The binder covered a patch on bacterial hypoxanthine phosphoribosyltransferase made up of one face of a helix near the N-terminus, the short strand preceding it, and a loop from much later in the chain. The patch combined small and hydrophobic side chains with charged residues and accessible backbone groups. All structures and outcomes described here, including every effect on binding, were computed rather than measured.

Target sequence: MSSQPRLHPLFARQEIEAAVNRLAAEVRQDYHDKCPLLIGVLKGAFIFMSDLVRRLDFPLEVDFVRLSSYGRGRQSSGRIKLVGALTSEVKGRDVLVIEDIVDTGLTIAFLLDYLKKKKPNSLKLCTLTDKPSRRQVAVTIDYLGLTVPDKFVVGYGLDWDEKFRNLPEIYYLEGELGR

Starting design, a 68-residue minibinder: QSEFDEALAPVLAGKNFEQYYHHIGRLQKLAQADPELGEKYMEKAEERAAELRELVKASGEDPSSLSQ

Predicted starting complex, target first:
């Protein structure tokens, strides 16, 4: 009798679509003549990334990274590592990182610092959602879609224990604090 | 301050999510540049988004969003 967590609607498909359309327009304005390298953060950003790039009618390249929260011994939650190397050359490129959510900022701050050391021509951040209530480190978000409340969110790539990523809309889970 | 008012006005006038999100980007950028004033203005914008969500909820799911 293990029941699924209760899902409460937060952003319907129409609202998500409107946000992605606007983000695409902003990115197009800034990048249409630069052949940017878009780097999606797996796994959560895969749906947002796919919807975004299909709206970008200009030359661009796509790559992905995956991050883990490995730590030394018993500190798995306090450390972040890049799992797998990028196959694309970052040096001299106009780089746009695509993320599903920024909450503490720890994950994205690590990635941005890692990429900055590779000497791109420019480096900016696009996130579908932002949860500023949980922020621990300062992050500049250059393209922001949706602001989320202090709730655990799932759907449209966002997960709880690898579940719900495939939901077409965004929901929040009641009583979840673990994200 | 008058830049914030100019950015907010079309956001509050948005009658649906397409109009709302079309205009929110400028306000978001201003808010990052001046976080204290930005917080107040973003709260007003979020109140409008909540109103739009209630309107969509009261009318039921938009069938056109499922058939595209």
């Amino acid at each position: 009798m293990s029941s699924q967590p209760r899902l409460h609607p937060l952003f319907a498909r129409q609202e998500i679509e409107a946000a992605v359309n606007r983000l695409a327009a902003e990115v197009r304005q800034d990048y249409h003549d630069k052949c940017p390298l878009l780097i999606g953060v797996l796994k959560g950003a895969f749906i947002f990334m796919s919807d975004l790039v299909r709206r970008l009618d200009f030359p661009l390249e796509v790559d992905f990274v995956r991050l883990s929260s490995y730590g030394r011994g018993r500190q798995s939650s306090g450390r972040i590592k890049l799992v797998g190397a990028l196959t694309s050359e970052v040096k001299g490129r106009d780089v746009l990182v695509i993320e599903d959510i920024v909450d503490t900022g720890l994950t994205i701050a690590f990635l941005l610092d890692y990429l900055k050391k590779k000497k791109p021509n420019s480096l900016k951040l696009c996130t579908l959602t932002d949860k500023p209530s949980r922020r621990q480190v300062a992050v500049t978000i250059d393209y922001l879609g949706l602001t989320v409340p202090d709730k655990f969110v799932v759907g449209y790539g966002l997960d709880w224990d690898e579940k719900f990523r495939n939901l077409p809309e965004i929901y929040y889970l009641e009583g979840e604090l673990g994200r | 301050q008058s830049e914030f008012d100019e950015a907010l006005a079309p956001v509050l006038a948005g009658k649906n999510f397409e109009q709302y999100y079309h205009h929110i980007g400028r306000l978001q950028k201003l808010a990052q540049a001046d976080p204290e004033l930005g917080e107040k203005y973003m709260e007003k914008a979020e109140e409008r988004a909540a109103e739009l969500r209630e309107l969509v909820k009261a009318s039921g799911e938009d069938p056109s969003s499922l058939s595209q």

The binder's second helix supplied most of the initial contacts. Its Tyr21 hydrogen-bonded to target Glu15 and lay against Ala18, Ala19 and Leu146, while binder Gln28, Lys29 and Gln32 bonded to the backbone of the target loop. From the third helix, binder Arg53 formed a salt bridge with Glu15. Each variant was built on the baseline, the best design up to that point, and edits always refer to the binder.

## Variant 1

G14A/H22F/M42Q came out far ahead of the starting design in the prediction and became the baseline. Binder Phe22 only grazed target Arg22, as the histidine had, and Gln42 in the third helix gained a faint contact with target Thr147. Ala14, in a binder loop, made no lasting contact. These small differences did not explain so large a gain.

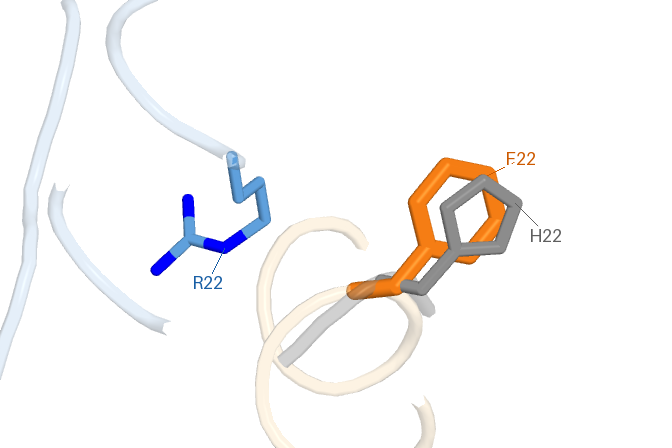
H22F beside target Arg22, with the old side chain in gray, the new one in orange and target residues in blue. The close-ups each come from a single predicted structure, whose polar contacts are dashed; some don't hold up in repeat predictions, and the text doesn't count them.

## Variant 2

With Y21D/G25V/Q28N, the prediction fell far behind the baseline, and the binder could not be placed reliably. Aspartate removed the central tyrosine ring and would put a negative charge near target Glu15. Asparagine may have been too short to reach target Arg22 and Gly145 as Gln28 had, while valine added bulk beside Arg22.

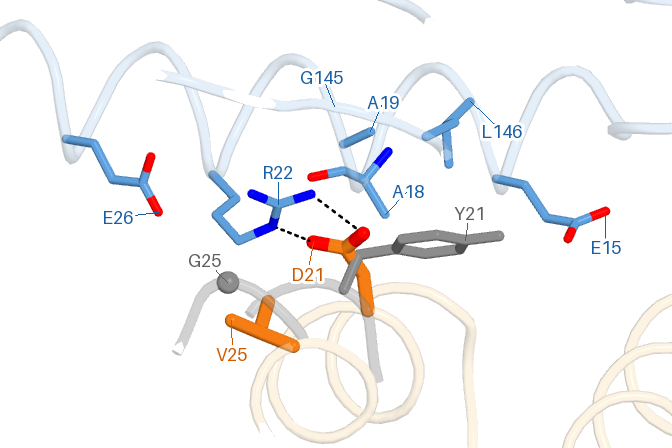
Y21D and G25V among target Glu15, Ala18, Arg22 and Leu146.

## Variant 3

F17Y/Y21W/F22E finished far behind in the prediction. No dependable binding arrangement emerged. Binder Phe17 had rested against target Gln14 and Glu15, and although both it and Tyr21 were replaced by aromatics, tryptophan is larger than tyrosine and lacks the hydroxyl suited to bonding with Glu15. The added charge at binder position 22 could also have contributed.

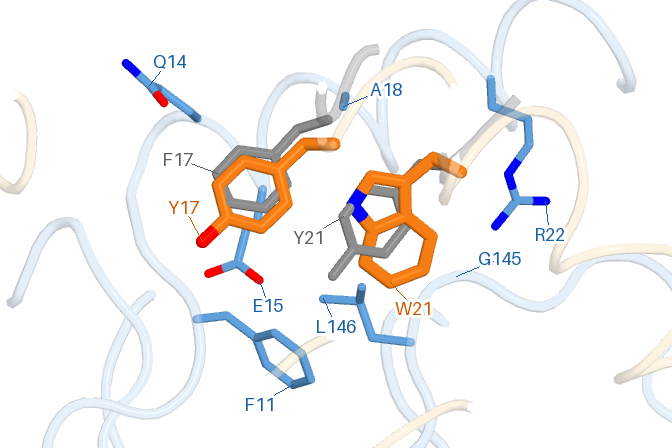
Y21W and F17Y with target Gln14, Glu15, Ala18 and Leu146.

## Variant 4

The prediction put F17N/E18H/F22Q far behind. The binder adopted a different pose, with Asn17 bonding to the backbone of target Leu10. Binder His18 bonded to target Thr147 and lay against Phe11 and Leu146, whereas the glutamate had contacted target Ala18 and Asn21. Binder Gln22 brushed Thr147. The new hydrogen bonds apparently did not compensate for leaving the earlier arrangement.

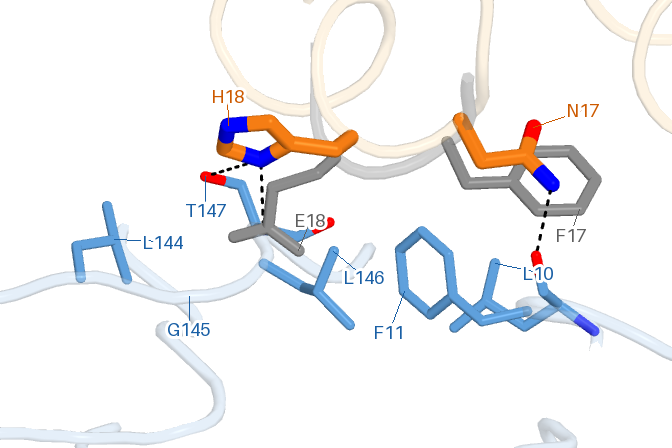
E18H and F17N near target Leu10, Phe11 and Thr147, with the old binder laid onto the new pose.

## Variant 5

E18R/F22M/R53L came out far behind in the prediction, leaving the binder's position uncertain. Leucine could not reproduce the salt bridge from Arg53 to target Glu15, a plausible cause. However, the charge at binder position 18, next to the target helix, was reversed at the same time.

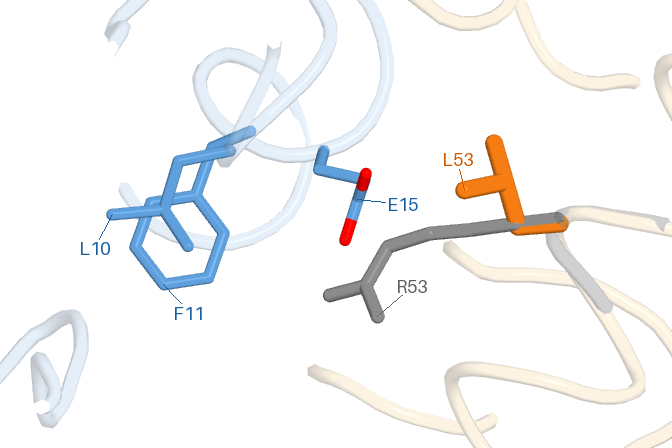
R53L near target Leu10, Phe11 and Glu15, with the variant laid onto the earlier pose.

## Variant 6

For Q28V/R53L/D62P, the predicted result was far behind the baseline. No trustworthy complex was obtained. Valine and leucine have no polar side-chain groups to sustain the bonds from Gln28 to target Arg22 and Gly145, or from Arg53 to Glu15. Proline also replaced a binder loop aspartate that had rested on target Gln14.

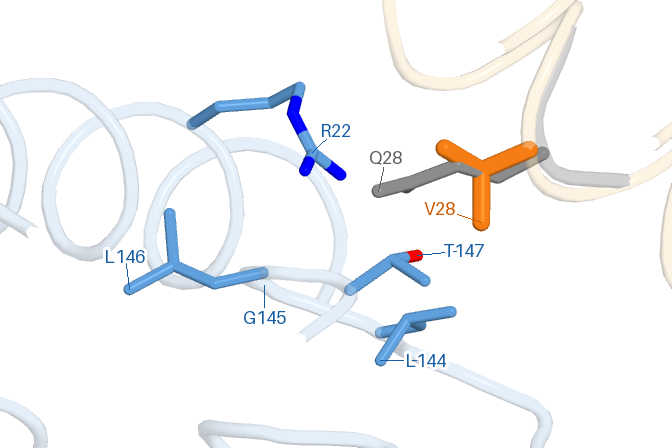
Q28V near target Arg22, Leu144 and Gly145, with the variant laid onto the earlier pose.

## Variant 7

L12A/G25A/E46D moved ahead in the prediction, and all three edits were carried forward. Where glycine had scarcely reached target Arg22, binder Ala25 now sat against it. Elsewhere, binder Gln42 settled onto target Thr147 and Arg53 gained a bond to the backbone of target Leu10. Alanine may have filled a small gap and steadied the second helix, although the other two edits, which made no persistent target contact, could share the credit.

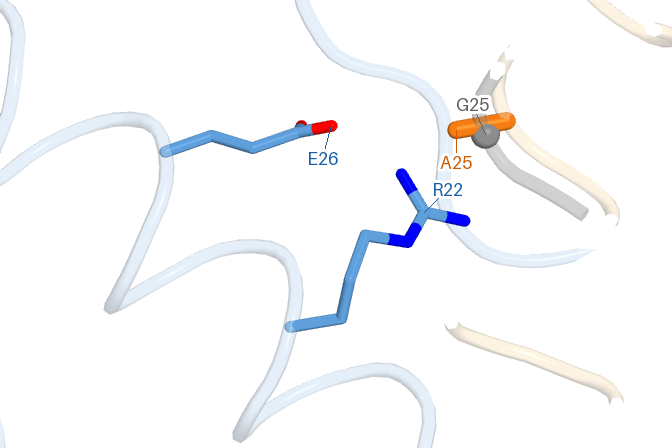
G25A beside target Arg22 and Glu26.

## Variant 8

Y21W/F22R/A25G dropped far behind in the prediction and yielded no reliable pose. The variant removed the methyl group that had met target Arg22, introduced a positive charge near that arginine, and again replaced the tyrosine bonded to target Glu15. Any of these could have disrupted the fit.

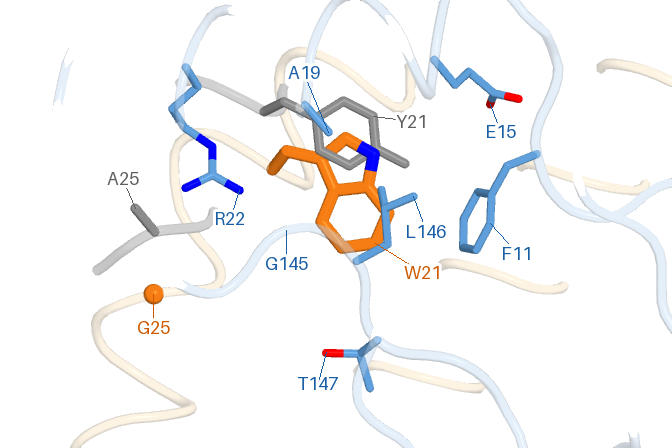
Y21W and A25G with target Glu15, Ala19, Arg22 and Leu146.

## Variant 9

The prediction left I24Y/K29Y/V56F far behind. The original residues had only lightly touched target Arg22, Asp142 and Gln14, respectively. With aromatic rings in their place, the docking became uncertain, suggesting that a light contact need not mean spare room, or that the binder's own packing had suffered.

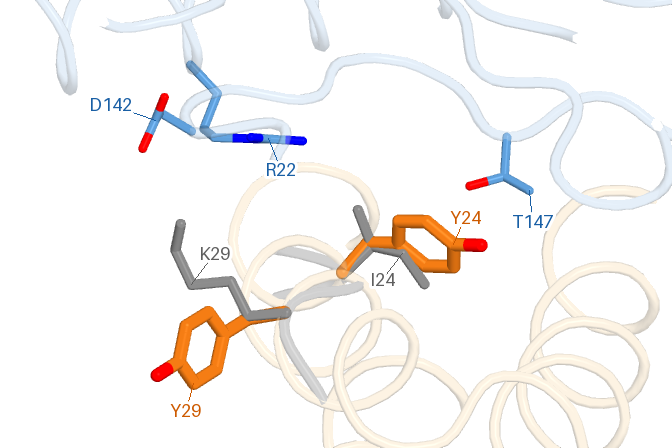
I24Y and K29Y near target Arg22 and Asp142, with the variant laid onto the earlier pose.

## Variant 10

Y21V/Q42N/P63S came out behind in the prediction. Binder Val21 kept the contacts with target Ala18 and Ala19 and a backbone-mediated bond with Arg22, but lost Glu15 and Leu146, probably for lack of reach and a hydroxyl. Binder Asn42 only skimmed target Thr147, and Ser63 lost the proline's faint contact with target Gln14. Binder Val56 moved against Gln14, while Arg53 stopped packing against Glu15.

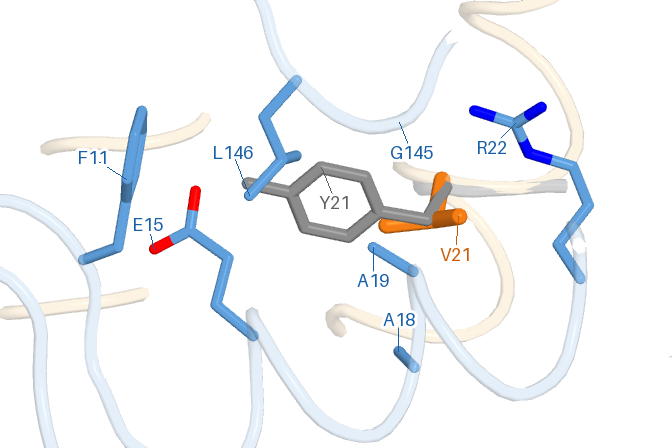
Y21V among target Glu15, Ala18, Ala19 and Leu146.

## Variant 11

With F17H/L66D, the design landed far behind in the prediction. Its placement on the target was unresolved. Histidine offered a smaller, more polar ring than the phenylalanine that had covered target Gln14 and Glu15. Binder Leu66 had made no stable target contact, although a charge there could have acted indirectly.

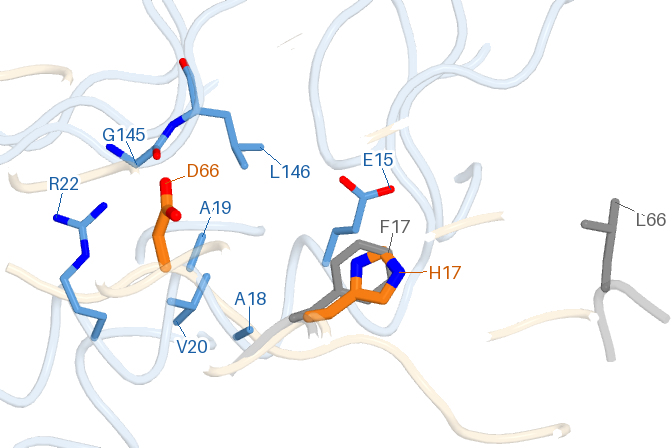
L66D and F17H with target Glu15, Ala18 and Arg22, the variant laid onto the earlier pose.

## Variant 12

A25W/V56H ended far behind in the prediction, without a credible pose. Tryptophan probably crowded target Arg22, against which alanine had fitted, consistent with the earlier setback involving valine at that position. The accompanying histidine replaced a third-helix valine that had just reached target Gln14, so the cause was not isolated.

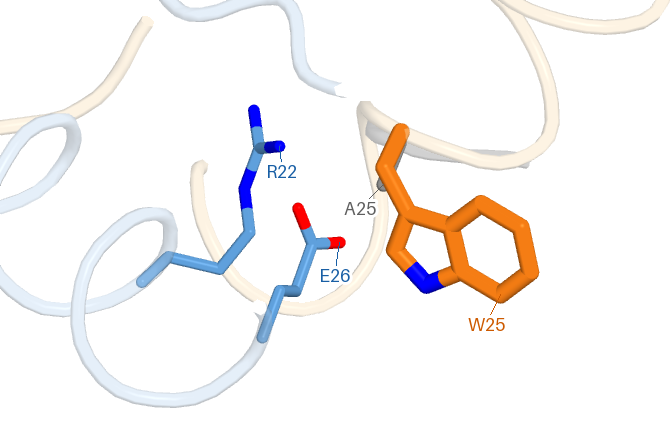
A25W near target Arg22 and Glu26, with the variant laid onto the earlier pose.

## Variant 13

The prediction placed E18L/Q32Y/R53A far behind, and no convincing complex formed. Alanine removed the arginine that had bonded to target Glu15 and Leu10, while tyrosine replaced the amide bonded to the backbone of target Ile141. These losses seemed likelier causes than the edit to binder Glu18, which by then only brushed target Ala18.

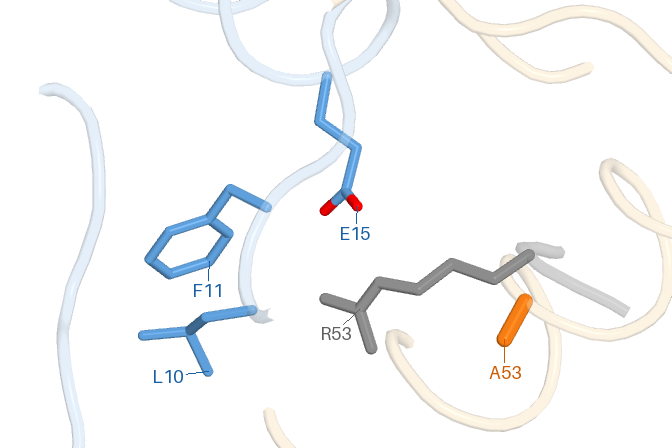
R53A near target Leu10, Phe11 and Glu15, with the variant laid onto the earlier pose.

## Variant 14

P10A/L66S came out ahead in the prediction and became the baseline. Neither position contacted the target consistently before or after, so the contacts offered no explanation. Replacing a proline in the first helix and a leucine in the tail may have benefited the binder's own fold.

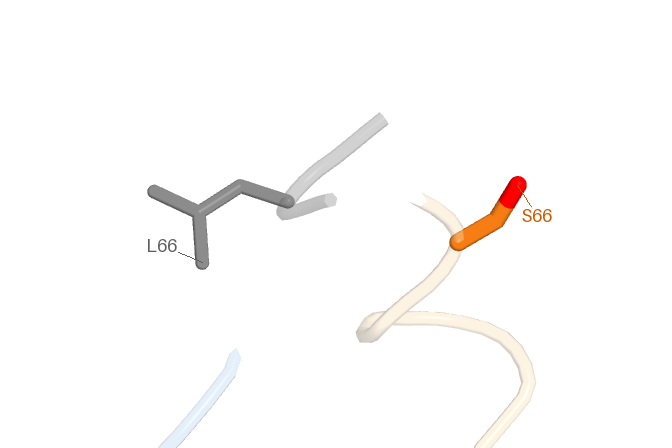
L66S, with the old binder laid onto the new pose and no target residue close enough to be drawn.

## Variant 15

E18R/Q28E/A49K fell far behind in the prediction. The binder had no well-defined position. Glutamate might pair with target Arg22 but, unlike Gln28, it cannot normally donate a hydrogen bond to a backbone carbonyl such as that of target Gly145. Long, positive side chains also replaced residues that had grazed target Ala18 and Glu15.

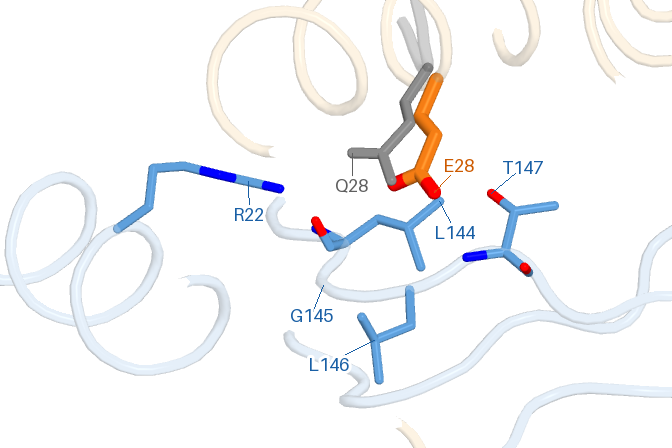
Q28E near target Arg22, Leu144 and Gly145, with the variant laid onto the earlier pose.

## Variant 16

For F17S/R53F/E61S, the prediction came out far behind, with no secure pose. Two partners of target Glu15 disappeared together, the ring of binder Phe17 and the charge of Arg53. Their loss probably mattered more than that of binder Glu61, a loop residue without sustained target contact.

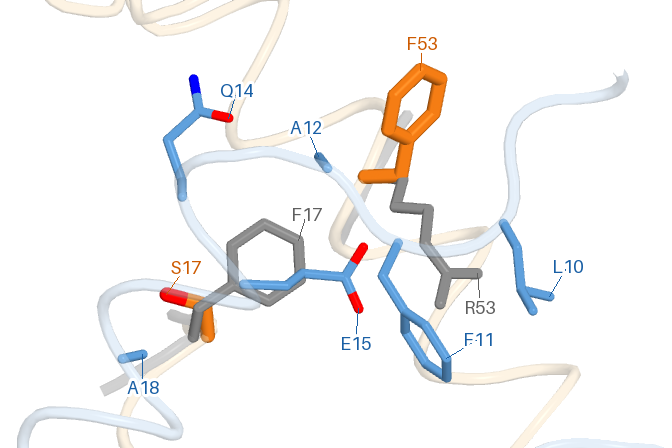
R53F and F17S near target Leu10, Gln14 and Glu15, with the variant laid onto the earlier pose.

## Variant 17

Y21L/E61A finished far behind in the prediction. Like valine, leucine retained target Ala18, Ala19 and the backbone-mediated bond with Arg22, but gave up Glu15 and Leu146. Binder Lys29 also lost its bond to target Asp142, and Arg53 its packing against Glu15. Since binder position 61 stayed out of steady contact, the missing tyrosine was the likelier cause.

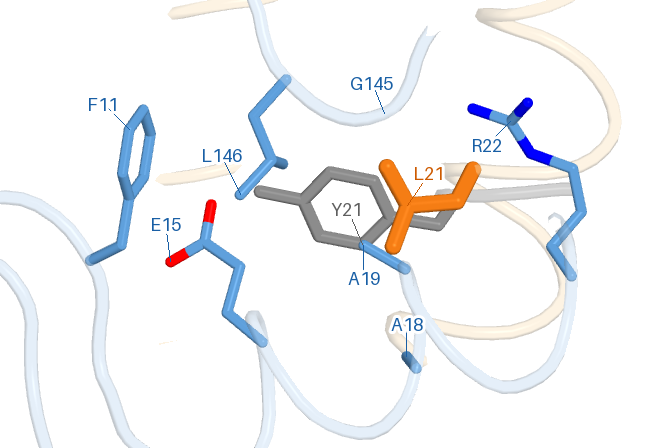
Y21L among target Glu15, Ala18, Ala19 and Leu146.

## The final design

The best design was variant 14, carrying P10A/L12A/G14A/H22F/G25A/M42Q/E46D/L66S. It came out far ahead of the starting design in the prediction, and its interface was modelled with confidence.

Final sequence: QSEFDEALAAVAAAKNFEQYYFHIARLQKLAQADPELGEKYQEKADERAAELRELVKASGEDPSSSSQ

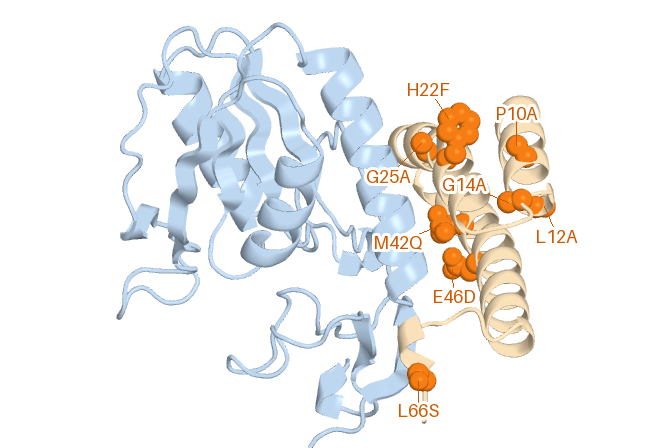
The final complex, with the target in pale blue, the binder in pale orange and side chains that differ from the start as orange spheres.

Because edits were always combined, the preferences at individual positions remained inferences. The predictions favored surrounding target Glu15 with three binder residues: phenylalanine at 17 for packing, arginine at 53 for a salt bridge, and tyrosine at 21, which supplied a hydrogen bond while spanning target Ala18, Ala19 and Leu146. Beside target Arg22, they favored a small alanine at binder position 25. Along the target loop, they favored long, polar binder side chains able to bond to backbone, with Gln28 meeting Gly145, Lys29 meeting Asp142 and Gln32 meeting Ile141, supported by Gln42 lying against Thr147.

On the same evidence, the edits to avoid were those that replaced the binder's Phe17 or Tyr21, even with other aromatics, removed the charge of Arg53 or the reach and amide of Gln28, or placed bulky side chains at position 25 and the lightly contacting edges of the interface.